Q: What are the target and the starting binder?

A: The target is a GFA family protein from Gammaproteobacteria: MKQQAKCLCGKVSITVSGKPELSIVCNCTNCQRRTGSPFAAILYFPDNQVVAQSGETKSYQFRVESGNTNTTFFCPDCGSTVFFRVDLFQGQTGIAAGCFNDPDIPMPAASAWTKSKYRWVQFPEDLLLLEKQVPSHTSV

The binder is an 88-residue minibinder: GEEERAKKKRLEILRRLVELHDAMEENGAAEEVVEEYAALLEEFSREVAKAADVRQDRFLLRMFARAGMRLAPDNPELRRVAERILRQ

Structure prediction before any mutation:
Amino acid sequence: MKQQAKCLCGKVSITVSGKPELSIVCNCTNCQRRTGSPFAAILYFPDNQVVAQSGETKSYQFRVESGNTNTTFFCPDCGSTVFFRVDLFQGQTGIAAGCFNDPDIPMPAASAWTKSKYRWVQFPEDLLLLEKQVPSHTSV
Amino acid sequence: GEEERAKKKRLEILRRLVELHDAMEENGAAEEVVEEYAALLEEFSREVAKAADVRQDRFLLRMFARAGMRLAPDNPELRRVAERILRQ
Repeated sequence: MKQQAKCLCGKVSITVSGKPELSIVCNCTNCQRRTGSPFAAILYFPDNQVVAQSGETKSYQFRVESGNTNTTFFCPDCGSTVFFRVDLFQGQTGIAAGCFNDPDIPMPAASAWTKSKYRWVQFPEDLLLLEKQVPSHTSV
Repeated sequence: GEEERAKKKRLEILRRLVELHDAMEENGAAEEVVEEYAALLEEFSREVAKAADVRQDRFLLRMFARAGMRLAPDNPELRRVAERILRQ
């Protein structure tokens, strides 16, 4: 099964096959500022499940609070960030869940960084709540 | 049903793993805490092995295994359990 995620104007797209390895929500302040939303919803796919990519992107690299590096890829025309790569999940491509425009994408397994979650945001009872980032193999 | 009970059990184990992980990060890896963590990893691994459609739980299992080895690198039981999990 193939699914396509697109930026707002449609010029940047990325197509995946199969199911994601992780669906997650992040409430960290970087994700809030990056998206302009109370949280980011992200699907992570192994790189070998990325079967097509189209359109020119620009990137922005930054360090998150754990010390890991996140690189975002966004459309230079409309500004939408469509996908990312993070040091924490080597060999994975993160894709903005909203760019799929599909209400049937997998439910998040976890809601990360709940210490900065907006108070009026509520998630289903069967999500794992993490006060900070997911468990890390890095010491920083 | 039975699937819902199994999912709730896996989530309960995950919540306990988070608690022990956070305790080890804050207070250090006391032997008793590390032993409980390793036992929970093993229990979670068994629950994942007997269920279908657990791709996300398997990903989380591997994450907790790696994190345990970082927090308690010298504990032989944790290393044995975590290395077995990561070989899968």

Q: Where do they meet?

A: Binder helix 1 lies along the target's Glu125 to Leu130. Helix 3 runs from the target's Pro20 to Ser23, past Phe89, to the loop spanning Val134 to Thr138. Every structure and binding effect here is a prediction, however plausible, and none is a measurement.

Q: What do L11F and R66I do in the opening round?

A: The ranking holds about level, so the start remains the working design. Phe11 keeps leucine's contacts with target Asp126 and Leu128 and adds Leu127, while Ile66 rests on target His137 as arginine does. Binder Arg15 loses its hydrogen bond to the target's Glu125 backbone.

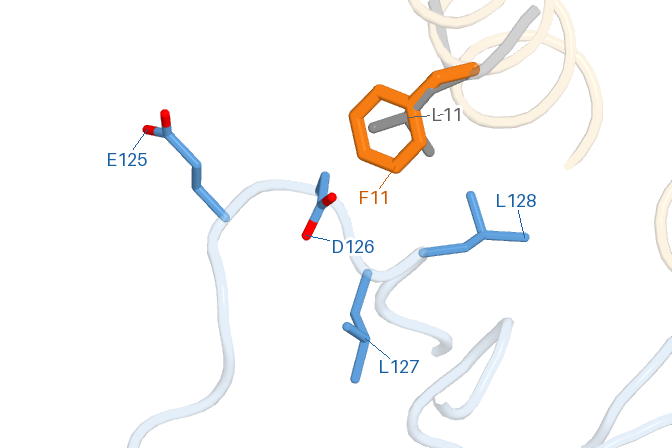
L11F beside target Glu125 to Leu128, with the old side chain gray, the new one orange and target residues blue. Dashes in these pictures mark polar contacts in a single prediction; the text follows the consensus of the predictions, so the two can differ.

Q: What about P76A?

A: It ranks better and joins the working design. Neither residue has a steady target contact from this spot in helix 4, though binder Arg70 now reaches target Ser139. Alanine may suit the helix better, but the contacts offer no direct explanation.

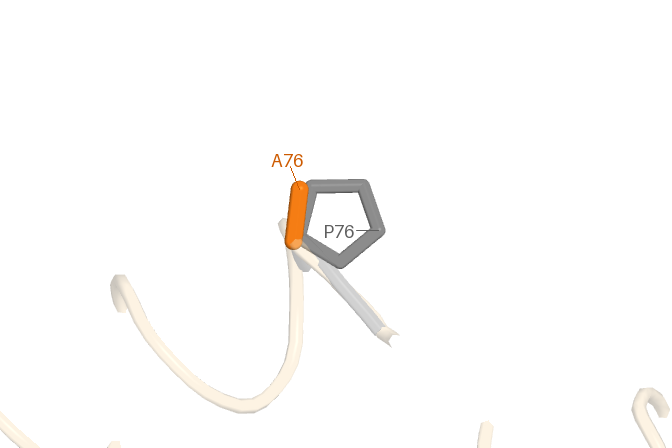
P76A, with no target residue close enough to draw.

Q: And M63Q with R66A?

A: Computed binding goes up, and both carry forward. Gln63 preserves methionine's packing against target Phe89 and Val134, and its amide adds a hydrogen bond to the Pro135 backbone. Ala66 still touches target His137, whose backbone now bonds to binder Arg70. The added polar contacts plausibly help, though the credit cannot be divided between the mutations.

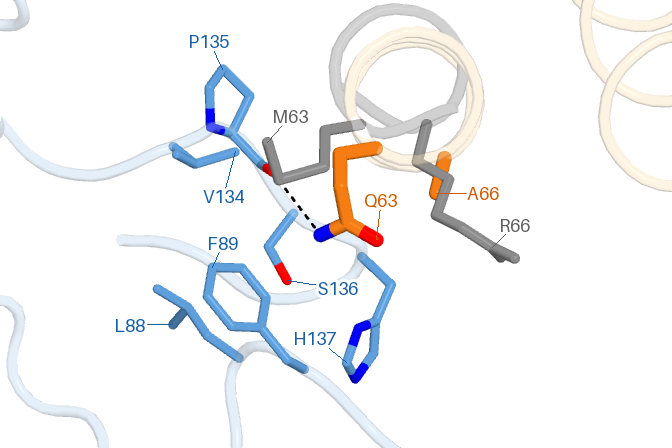
M63Q and R66A near target Phe89 and Val134 to His137.

Q: How do F59H, L60F and R70T fare?

A: The design ranks far worse, and they are dropped. His59 gives up phenylalanine's contacts with target Glu21 and Gln92. Thr70, much shorter than arginine, loses the backbone hydrogen bonds to target Ser136, His137 and Thr138. Phe60 trades target Val134 for Leu22, Ala109, Ala110 and Leu128, but binder Gln56 loses its bond to target Met107. Any of these could contribute.

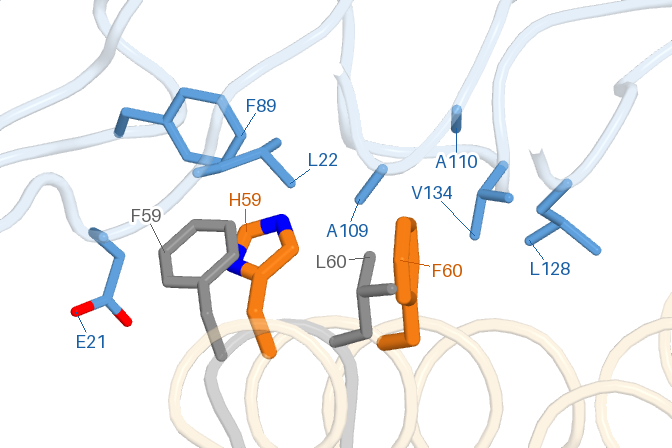
F59H and L60F among target Glu21, Leu22, Phe89, Ala109 and Leu128.

Q: What happens with E26P and F59Y?

A: Computed binding goes down. Tyr59 hydrogen-bonds to target His137 but leaves Phe89 and Gln92, and binder Gln63 loses its bond to target Pro135. Position 26 has no steady target contact either way, but proline could strain helix 1, so tyrosine may not be solely responsible.

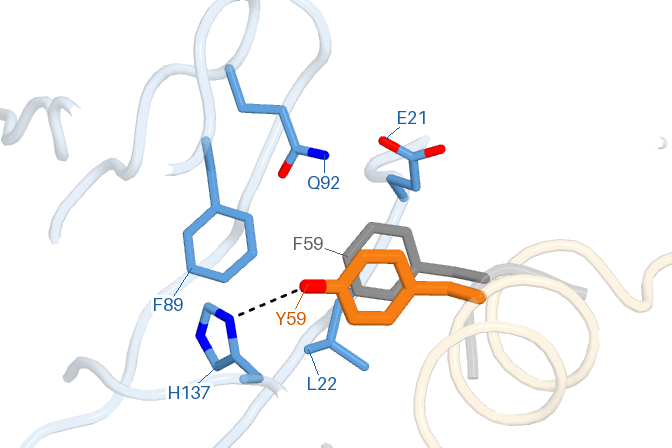
F59Y with target Glu21, Leu22, Phe89, Gln92 and His137.

Q: Where do V18L, A67G and D74E lead?

A: To a design that ranks better, so all three enter the working design. Leu18 covers target Leu128 and Leu130, as valine does, and binder Phe64 takes over from Leu14 in touching Leu128. Gly67 gives up alanine's packing on target Pro135 and only grazes Ser136, while position 74 stays without a steady contact. Leucine may fill the hydrophobic patch better, but its effect is not isolated.

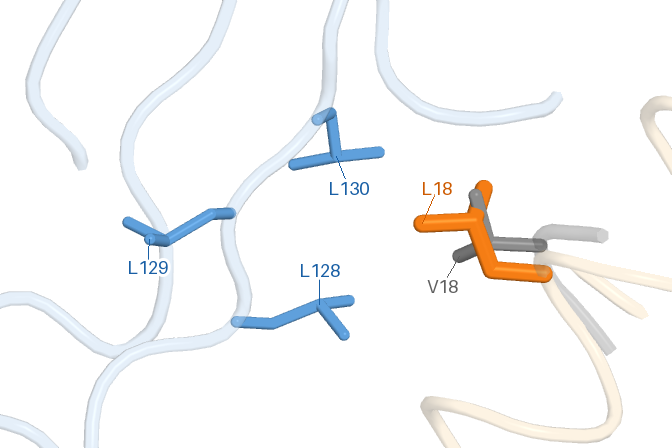
V18L beside target Leu128, Leu129 and Leu130.

Q: What follows from L18V with R70F?

A: Computed binding falls sharply. Val18 still meets target Leu128 and Leu130. Phe70, whose ring cannot donate hydrogen bonds, loses arginine's links to the target's Ser136 and Thr138 backbone and just brushes Ser139. That looks like the larger loss, although reverting position 18 may also cost something.

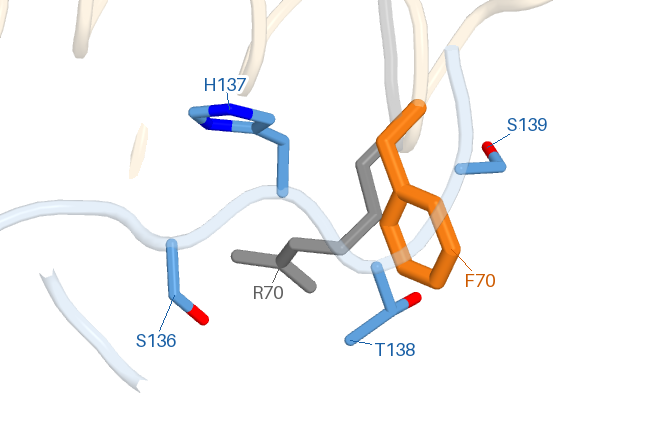
R70F near target Ser136 to Ser139.

Q: How about L11A, L18I and A66G?

A: Together they rank far worse. Ala11 no longer reaches target Asp126 or Leu128, and Gly66 retains only a faint touch on target Ser136 and His137. Ile18 keeps leucine's partners. Lost packing is a likely cause, and a glycine next to Gly67 may also loosen helix 3.

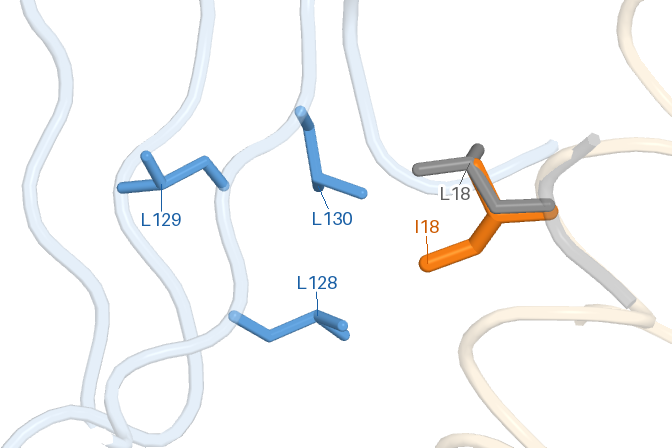
L18I against target Leu128 to Leu130.

Q: What does R15K do alone?

A: Computed binding is essentially unchanged, and the working design keeps arginine. Lys15 loses the hydrogen bond to the target's Glu125 backbone and only skims Glu125 and Leu128. That bond therefore seems dispensable, at least while the positive charge remains.

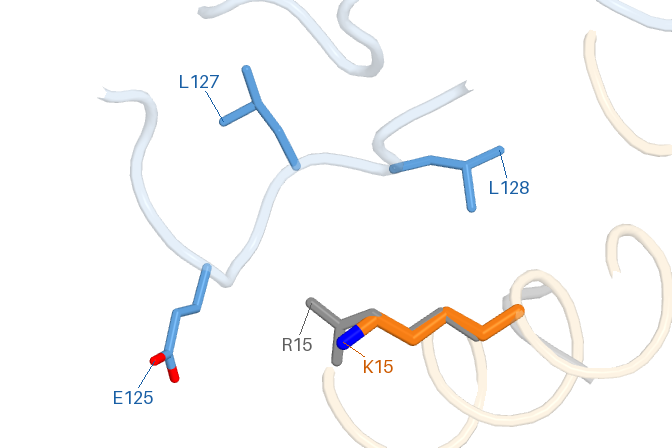
R15K near target Glu125, Leu127 and Leu128.

Q: And R15M paired with F59Y?

A: This pair ranks far worse. Met15 has neither the charge nor the bond to target Glu125. Tyr59 keeps target Glu21, Leu22 and Phe89 but loses Gln92, and binder Gln63 again slips off Phe89. The hydroxyl may disturb this patch, though neither round tests tyrosine alone.

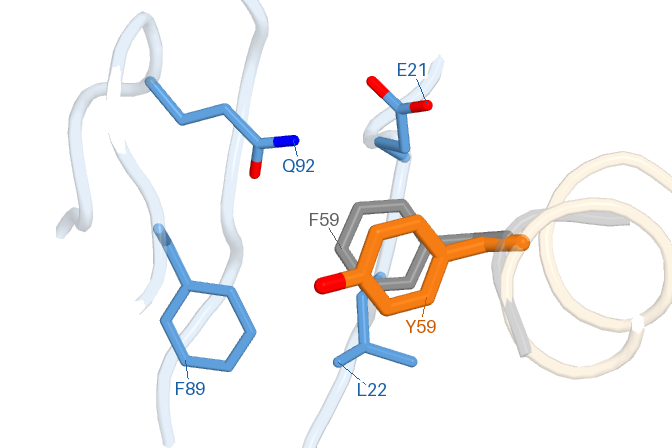
F59Y amid target Glu21, Leu22, Phe89 and Gln92.

Q: What is the result of R15S?

A: Computed binding goes down. Ser15 loses the bond to target Glu125 and hardly meets Leu128. Since lysine gives up the same bond without penalty, the missing charge or length is the likelier reason.

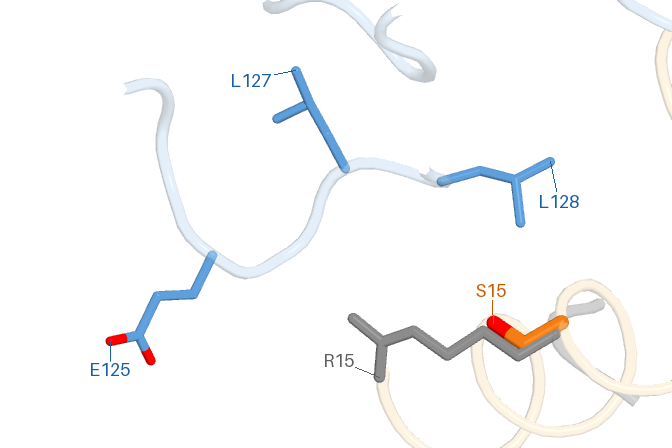
R15S alongside target Glu125, Leu127 and Leu128.

Q: How does L11T compare?

A: It ranks worse. Leucine packs against target Asp126 and Leu128, whereas the smaller, more polar threonine only grazes Asp126. Binder Lys7 gains a salt bridge to Asp126, which apparently does not make up for it.

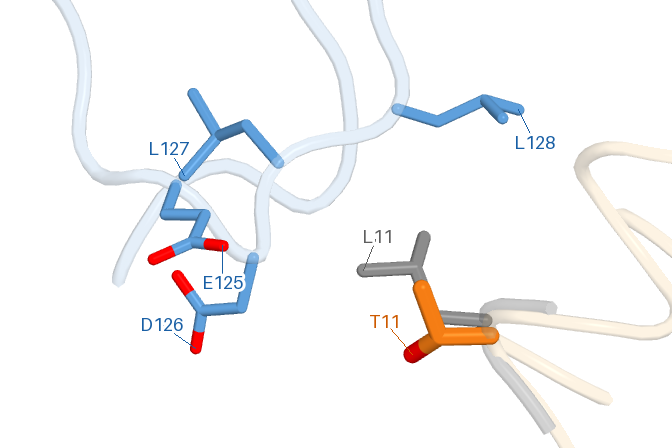
L11T facing target Glu125 to Leu128.

Q: And L11Y?

A: Computed binding drops. Tyr11 keeps target Asp126 and Leu128 and hydrogen-bonds to the Leu127 backbone, while binder Arg15 loses its bond to target Glu125. The level-ranking Phe11 design loses that bond too, so the contacts leave this unexplained. Shedding water from the hydroxyl may cost more than its new bond returns.

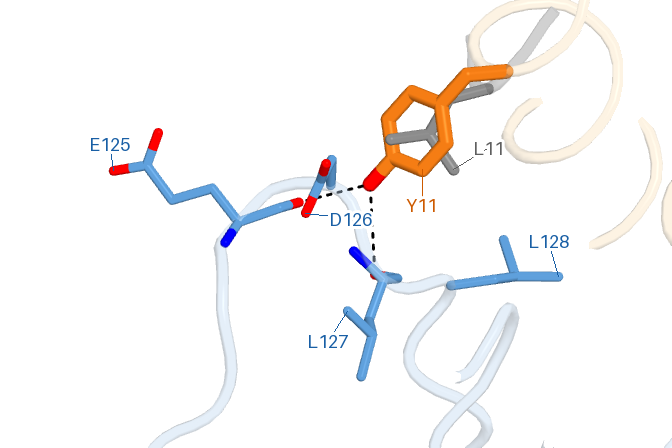
L11Y next to target Glu125 to Leu128.

Q: What comes of Q63N?

A: It ranks far worse. Asparagine has the same amide on a chain one carbon shorter. It touches target Pro135 and bonds to His137, but loses the packing on Phe89 and Val134 and the Pro135 backbone bond. Binder Arg70 also loses much of its hold on that loop, suggesting that glutamine's reach helps position it.

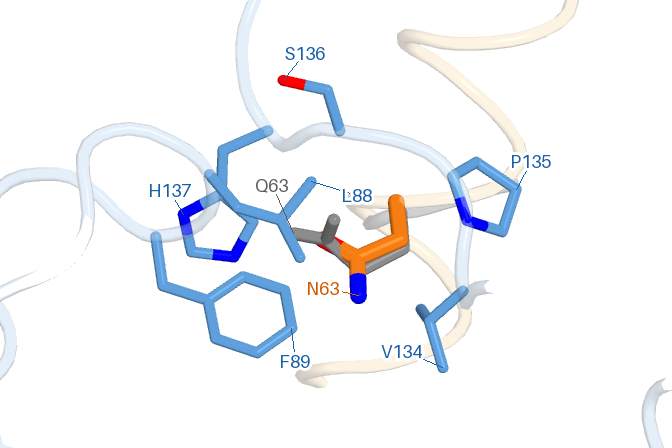
Q63N near target Phe89 and Val134 to His137.

Q: How does R15Q fare?

A: Computed binding goes down. Gln15 loses the bond to target Glu125 and scarcely contacts Leu128. Glutamine is fairly long but neutral, which points to positive charge as the useful feature near the target's acidic Glu125 and Asp126.

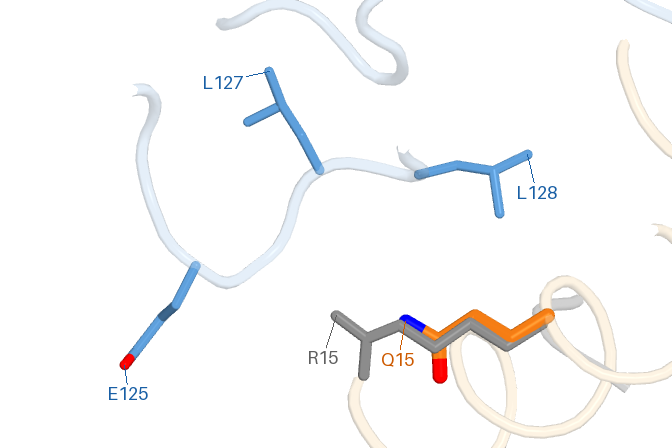
R15Q with target Glu125, Leu127 and Leu128.

Q: What about L18F, R55I and Q56F?

A: The combination ranks far worse. Ile55 cannot make arginine's hydrogen bonds to target Gln49 and the backbone of Lys19 and Pro20. Phe56 spreads over more target surface but forfeits glutamine's bonds to the Ser23 and Met107 backbone. Phe18 shifts from target Leu128 to Val134 while keeping Leu130. Extra packing seems a poor substitute for those polar contacts, though no mutation is isolated.

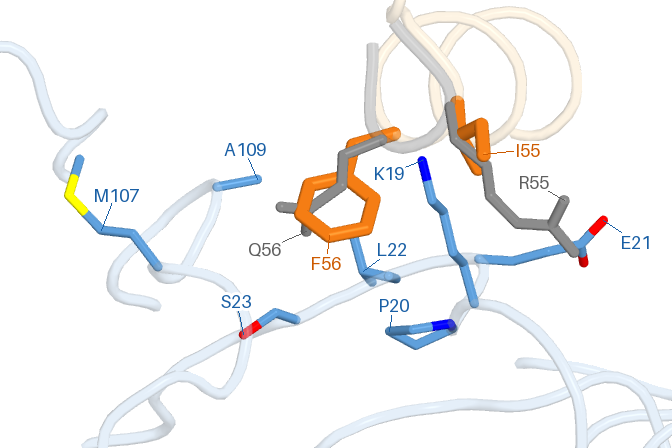
Q56F and R55I by target Lys19 to Ser23, Met107 and Ala109.

Q: And F59I, Q63Y and R70K?

A: Computed binding drops steeply. Of phenylalanine's target partners, Ile59 retains only Glu21. Tyr63 still packs against target Phe89 and Val134 but lacks the Pro135 bond. Lys70 keeps the charge yet loses arginine's bonds to target Ser136 and Thr138. All three losses may matter.

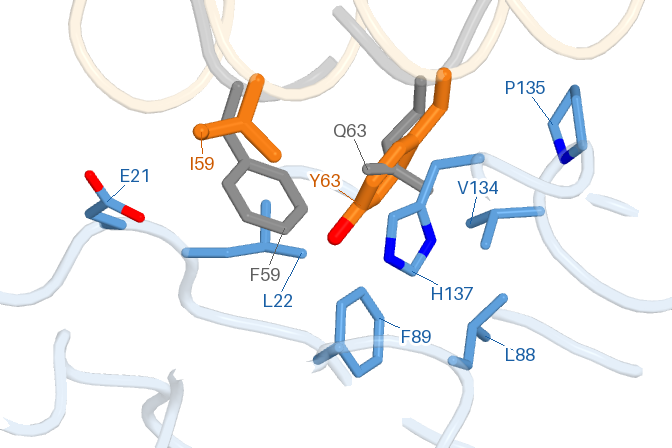
Q63Y and F59I among target Glu21, Leu22, Phe89, Val134 and Pro135.

Q: Which design is best overall?

A: The working design carrying V18L, M63Q, R66A, A67G, D74E and P76A. It ranks far better than the start, and its interface is predicted with confidence: GEEERAKKKRLEILRRLLELHDAMEENGAAEEVVEEYAALLEEFSREVAKAADVRQDRFLLRQFAAGGMRLAPENAELRRVAERILRQ

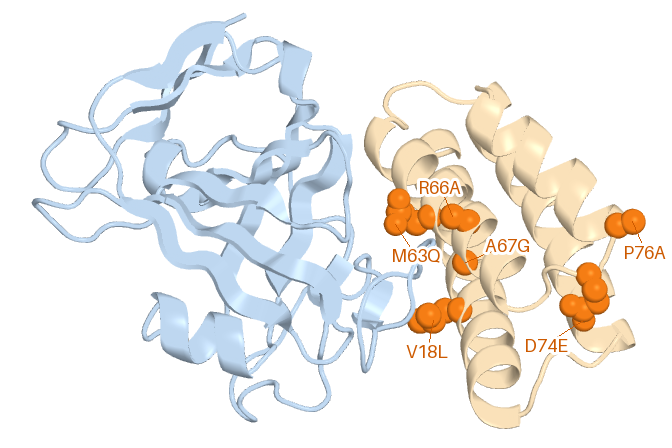
The final complex, with the target pale blue, the binder pale orange and side chains that differ from the start as orange spheres.

Q: What does this target want from a binder?

A: On helix 1, the predictions favor leucine at 11 and 18, against target Leu128 and Leu130, with phenylalanine apparently tolerated at 11. They also favor arginine or lysine at 15, near target Glu125.

On helix 3, they favor Phe59 against target Leu22 and Phe89, and long side chains that hydrogen-bond to the target's backbone: Arg55 to Lys19 and Pro20, Gln56 to Ser23 and Met107, Gln63 to Pro135, and Arg70 to Ser136 and Thr138. Of these positions, only 63 is tested alone. Away from the interface, alanine ranks above proline at 76.

The predictions argue against threonine or tyrosine at 11, neutral residues at 15 and shortening Gln63. Less certainly, they disfavor replacing Phe59 or Arg70, or trading backbone hydrogen bonds for hydrophobic bulk.